The target was a DUF7674 domain-containing protein from Spirosoma.

Target sequence: MRTTIDQTNLRQLLAEQIPEAAATFKALPGGTSVFVTLHKLCEVTSVLAHQNRFRAVKHCLLAAEDLLLHAEPRISNAVCSVYVFQLSRLLDKRDARAEVIHYLLPKALRAEYRRQITSCLP

Starting minibinder sequence: MSEEEESDEERRRRRRRRAARFLRRKIRQLERRLRKLEASGDDSPLAQEEKRLVRLYIRLRKERLRRL

In silico complex, binder last:
Amino acid sequence: MRTTIDQTNLRQLLAEQIPEAAATFKALPGGTSVFVTLHKLCEVTSVLAHQNRFRAVKHCLLAAEDLLLHAEPRISNAVCSVYVFQLSRLLDKRDARAEVIHYLLPKALRAEYRRQITSCLP
Amino acid sequence: MSEEEESDEERRRRRRRRAARFLRRKIRQLERRLRKLEASGDDSPLAQEEKRLVRLYIRLRKERLRRL
């Protein structure tokens, strides 16, 4: 069952979907904006990736995919403009970590990543 | 019809122009957000972090724009 995801339930949803970072999202103050919350998701994803905790990275990617597909437009736009934009720093590297993250990337996030790099290519 | 034959260079230039317009639009959106945050007078740690991040995302987009 999919409930509309908005600013009021965003932190709780991320905490539930990403057990490895639940404390991090629960600690965010009330009033934390969508922008800041999604940047935190970037930081969590990056830290987990650098620790080679790829099951946890997959949880982050699936949570972001869910937001992109099913959250209100303000949140889904922030997934594109904050999360995918920053995730490209990990995805653009030429190393084994980037290869794993490319493999784990869900369909809608992959399409958005491709859209962003295509708009910047010759 | 033959007028629609674009060279590879023209196609690349058109894509670069489109990308540049997209980046500039996003930069303007972020700059407006930053001005609203600055005008709010909110100096809480949360507000300071949001300003810092907005400035970061403006810088990153300007850097990408420069590399087009």

All structures and binding effects described here were computed, and experiments might show otherwise.

The first variant had tyrosine in place of Arg15 and proline in place of Leu30, and was predicted to bind far worse than its parent, the starting design. In the binder's first helix, Arg15 had grazed target Ser119, Leu121 and Pro122, while Leu30 had rested against target Phe35. The variant could not be placed reliably. Proline probably disrupted the helix, although the two edits were not separated.

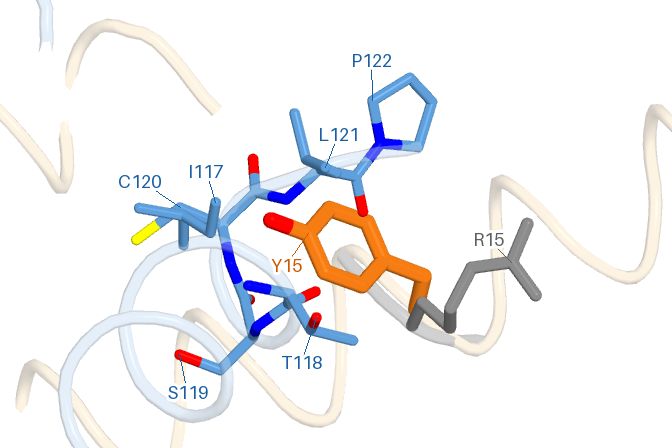
Tyrosine (orange) in place of Arg15 (gray), overlaid on the parent's pose, with target residues Ile117 to Pro122 in blue. Each close-up shows one of several predicted models, with close polar atoms joined by dashes; a bond that most other predictions lack is treated as absent in the text.

Methionine in place of Glu50 had a strongly negative predicted effect. From the binder's second helix, the glutamate had hydrogen-bonded to target Ser33 and lain against target Val36. No dependable pose emerged with methionine, perhaps because it is a poor partner for a serine hydroxyl.

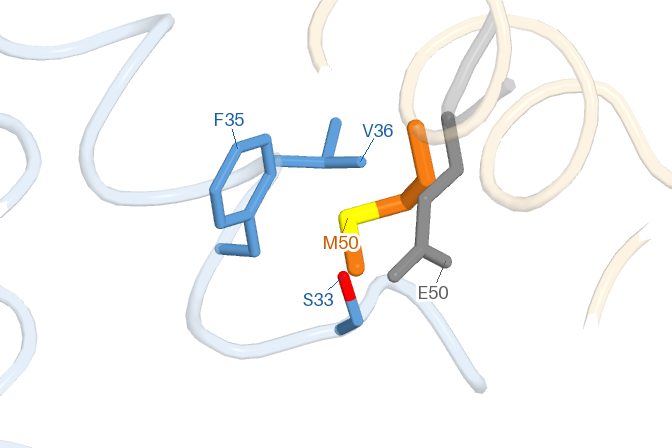
Methionine in place of Glu50, overlaid on the parent's pose near target Ser33, Phe35 and Val36.

Serine in place of Glu50, together with isoleucine in place of Leu53, was predicted to weaken binding. The leucine had nestled against target Phe35, Val36 and His39. The new contacts were uncertain, but serine may have been too short to reach target Ser33, and β-branched isoleucine may have fitted less well.

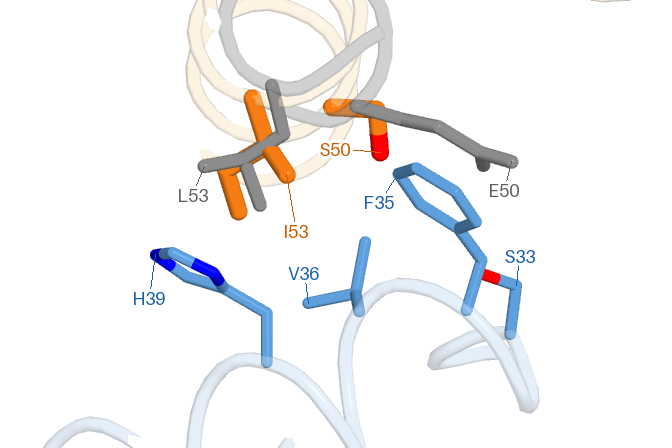
Serine in place of Glu50 and isoleucine in place of Leu53, with target Ser33, Phe35, Val36 and His39.

With serine in place of Glu50 and glycine in place of Arg64, the design was predicted to bind far worse. Late in the second helix, Arg64 had lain against target Phe85 and hydrogen-bonded to target Ser88. Glycine can supply neither side-chain contact and tends to loosen helices. Weakening two separate anchors plausibly explained the lack of a settled pose.

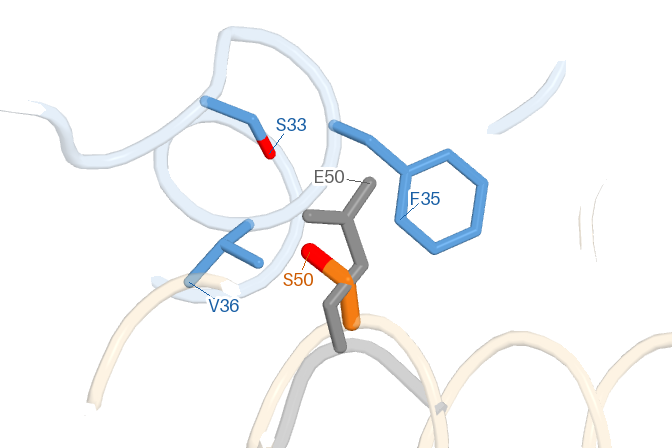
Serine in place of Glu50, superposed on the parent's pose beside target Ser33, Phe35 and Val36.

Tyrosine in place of Glu50 and threonine in place of Leu53 were predicted to weaken binding greatly. The variant's position was unresolved. Threonine offers less nonpolar surface than leucine to target Phe35 and Val36, and tyrosine may not have reproduced the bond to target Ser33.

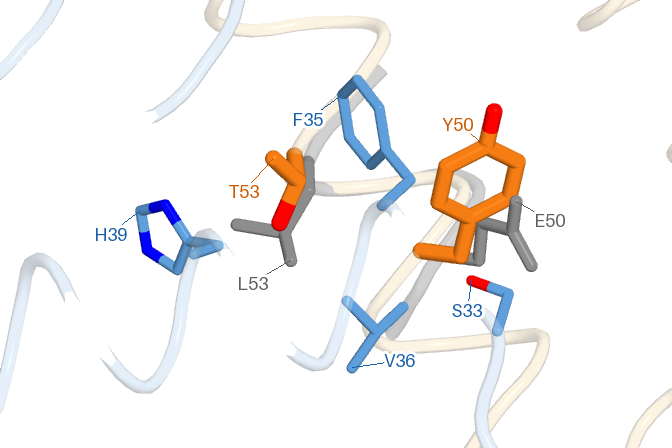
Tyrosine in place of Glu50 and threonine in place of Leu53, overlaid on the parent's pose with target Ser33, Phe35, Val36 and His39.

For valine in place of Leu30, the predicted effect was strongly negative. Although the position stayed hydrophobic, no convincing complex formed in the model. This suggested that contact with target Phe35 needed leucine's reach, or that valine suited the helix poorly.

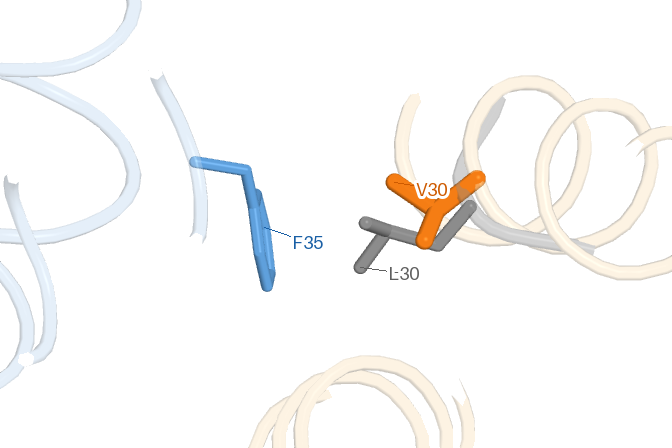
Valine in place of Leu30, superposed on the parent's pose next to target Phe35.

A variant with lysine in place of Arg33 and histidine in place of Glu50 was predicted to bind much worse. Binder Arg33 had leaned on target Phe35 from the first helix. The new contacts could not be assigned, and losing the glutamate's bond to target Ser33 was a likely cause, though the lysine may have contributed.

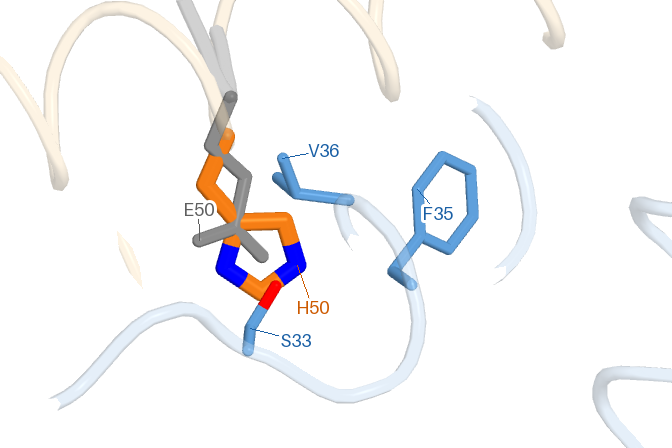
Histidine in place of Glu50, with target Ser33, Phe35 and Val36.

On its own, tyrosine in place of Glu50 had a negative predicted effect. The pose was again unreliable, suggesting that a bulky phenol could not stand in for the carboxylate beside target Ser33. The penalty was smaller than when threonine also occupied binder position 53, implying that the threonine had carried its own cost.

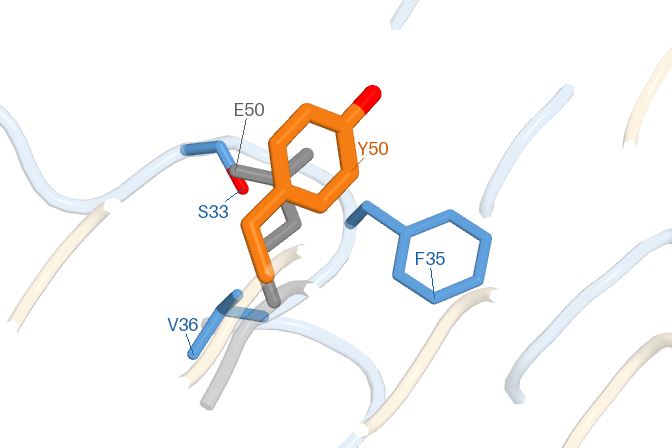
Tyrosine in place of Glu50, beside target Ser33, Phe35 and Val36.

Phenylalanine in place of both Arg15 and Leu68 was predicted to weaken binding. Arg15 had only skimmed the target's C-terminal end, where the binder's terminal Leu68 had met target Cys120. With no trustworthy pose, the contacts did not reveal which ring was responsible.

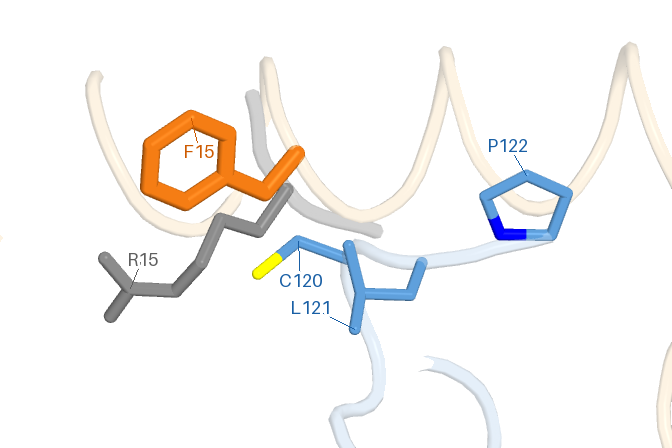
Phenylalanine in place of Arg15, with target Cys120, Leu121 and Pro122.

Methionine in place of Phe22, paired with leucine in place of Tyr57, had a large negative predicted effect. In the first helix, Phe22 had merely brushed target Arg115. In the second, Tyr57 had sat among target Phe35, His39, Val82, Phe85 and Gln86, hydrogen-bonding to His39. The variant had no well-defined placement, and losing tyrosine's ring and hydroxyl seemed the likelier cause.

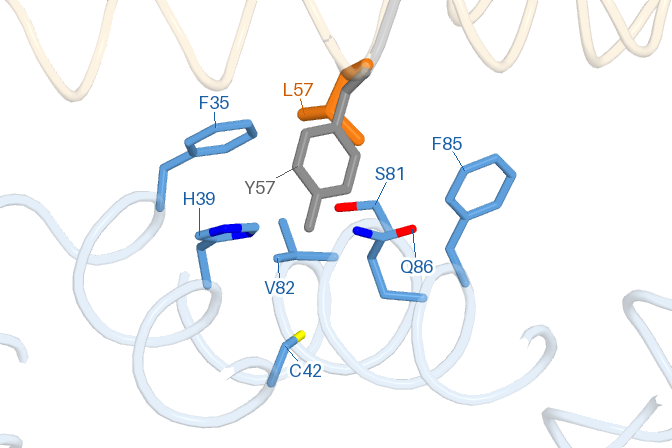
Leucine in place of Tyr57, overlaid on the parent's pose among target Phe35, His39, Val82, Phe85 and Gln86.

With methionine in place of Leu53, the design was predicted to bind far worse. Leucine's contacts with target Phe35, Val36 and His39 gave way to an uncertain pose. Since both side chains are nonpolar, this site apparently depended on shape as well as hydrophobicity.

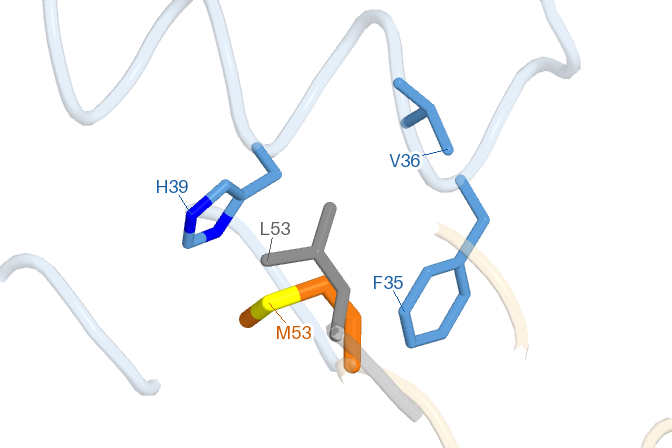
Methionine in place of Leu53, with target Phe35, Val36 and His39.

Glutamine in place of Arg33 was predicted to strengthen binding, and this variant became the parent. Glutamine lay against target Phe35 just as arginine had, so the contacts did not explain the gain. Removing a charge from an arginine-rich helix beside a nonpolar patch may have helped.

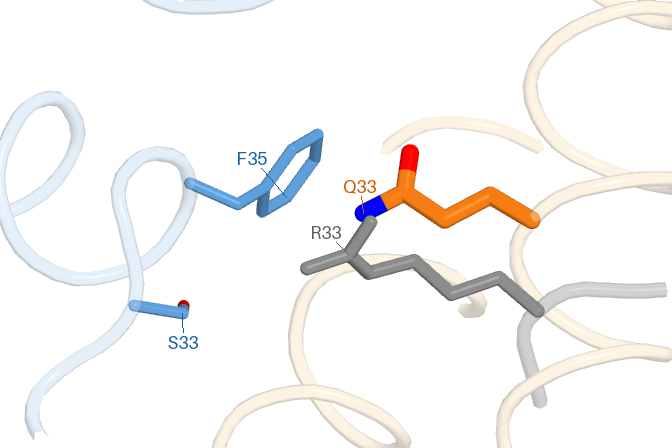
Glutamine in place of binder Arg33, with target Ser33 and Phe35.

Tyrosine in place of both Arg11 and Arg61 had a positive predicted effect, and both edits were carried forward. Binder position 11 made no lasting target contact before or after. In the second helix, Tyr61 kept arginine's hydrogen bond to the backbone of target Ser81 and its contact with target Phe85, while binder Lys26 gained contact with that serine. An aromatic neighbour may have suited Phe85 better, but neither edit was tested alone.

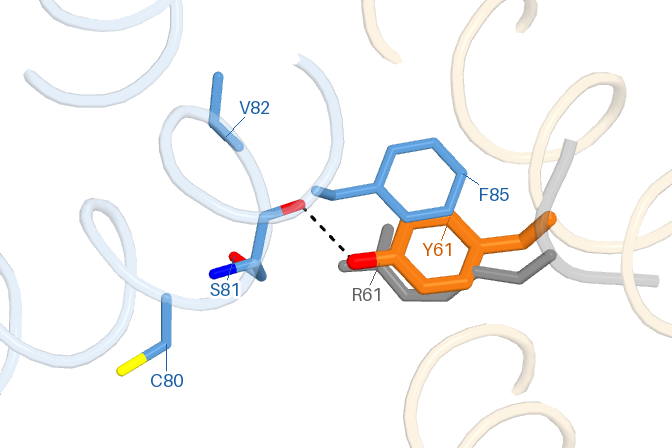
Tyrosine in place of Arg61, with target Cys80, Ser81, Val82 and Phe85.

The variant with methionine in place of Phe22 and phenylalanine in place of Leu30 was predicted to bind better and became the new parent. Phe22 had by then settled against target Arg115 and Gln116, whereas Met22 only grazed Arg115. Phe30 retained the contact with target Phe35. Elsewhere, binder Leu46 lost target Pro29, and binder Tyr57 lost target Phe85. The contacts alone did not account for the improvement, though pairing two aromatic rings at Phe35 might have outweighed the losses.

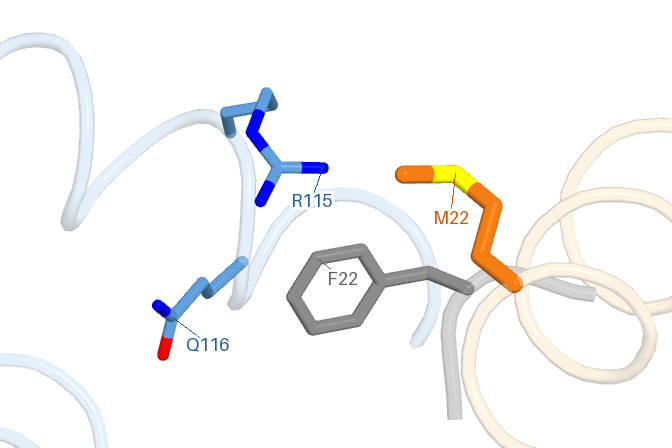
Methionine in place of Phe22, with target Arg115 and Gln116.

Arginine in place of Gln48 left predicted binding essentially unchanged and was not retained. Neither side chain engaged the target consistently from this second-helix position, in keeping with the neutral result.

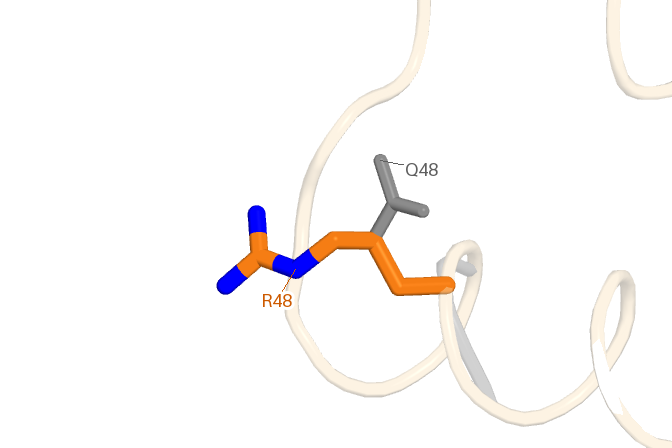
Arginine in place of Gln48, with no target residue near enough to be drawn.

Leucine in place of Gln33 and tryptophan in place of Tyr61 were predicted to weaken binding sharply. Leucine lost glutamine's by now faint contact with target Phe35. Tryptophan kept the backbone bond to target Ser81 and the contact with target Phe85, and also pressed against Ser81. Binder Arg15, Phe30 and Tyr57 gained contacts with target Cys120, Ser81 and Phe85, respectively, while binder Arg12 lost target Pro122. These changes did not readily explain so large a decline, though the bulkier indole may have shifted the binder unfavorably.

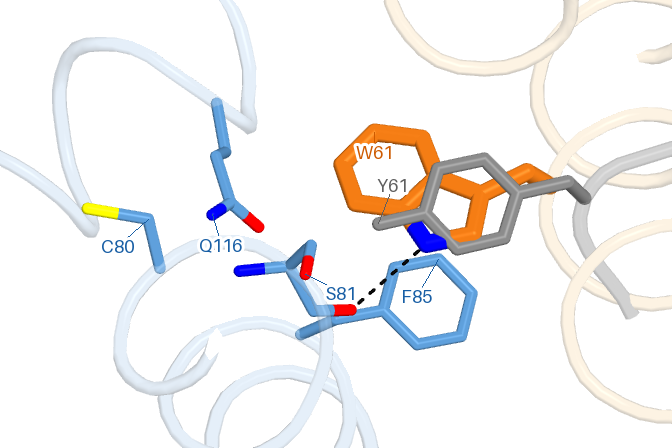
Tryptophan in place of Tyr61, with target Cys80, Ser81, Phe85 and Gln116.

The best design overall carried tyrosine in place of Arg11 and Arg61, methionine in place of Phe22, phenylalanine in place of Leu30 and glutamine in place of Arg33. It was predicted to bind far better than the starting design, with a confidently modelled interface.

Final sequence: MSEEEESDEEYRRRRRRRAARMLRRKIRQFERQLRKLEASGDDSPLAQEEKRLVRLYIRLYKERLRRL

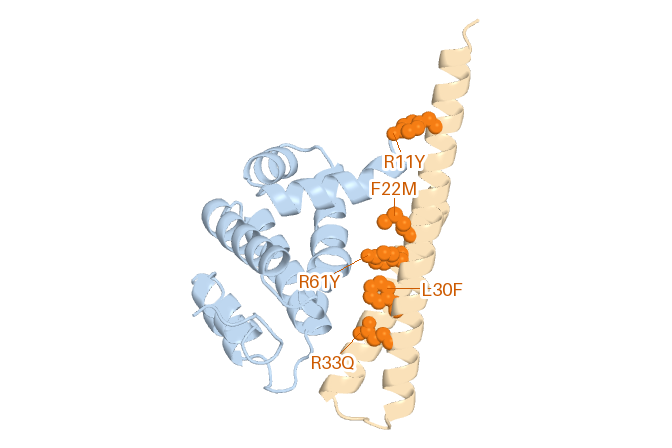
The final complex, with the target in pale blue, the binder in pale orange and the side chains that differ from the start as orange spheres.

Taken together, the predictions favored a binder that surrounded target Phe35 with well-fitted hydrophobic side chains: leucine or phenylalanine at binder position 30, leucine at 53, the unedited Val54, and tyrosine at 57, which in the final design hydrogen-bonded to target His39 and Gln86. Beside this core, glutamate at 50 was preferred over every replacement tried as the partner for target Ser33. Further along the second helix, Leu60, Tyr61 and Arg64 covered target Phe85, the latter two also donating hydrogen bonds to target Ser81 and Ser88. Binder Arg12, Ala19 and Leu68 met the target's C-terminal end, and neutral glutamine was favored over arginine at binder position 33.

The predictions argued most directly against replacing binder Glu50 and against seemingly conservative swaps in the core, namely valine at 30 and methionine at 53. On the weaker evidence of paired edits, they also disfavored proline or glycine at helical contact positions, leucine at 57, and tryptophan at 61 combined with leucine at 33.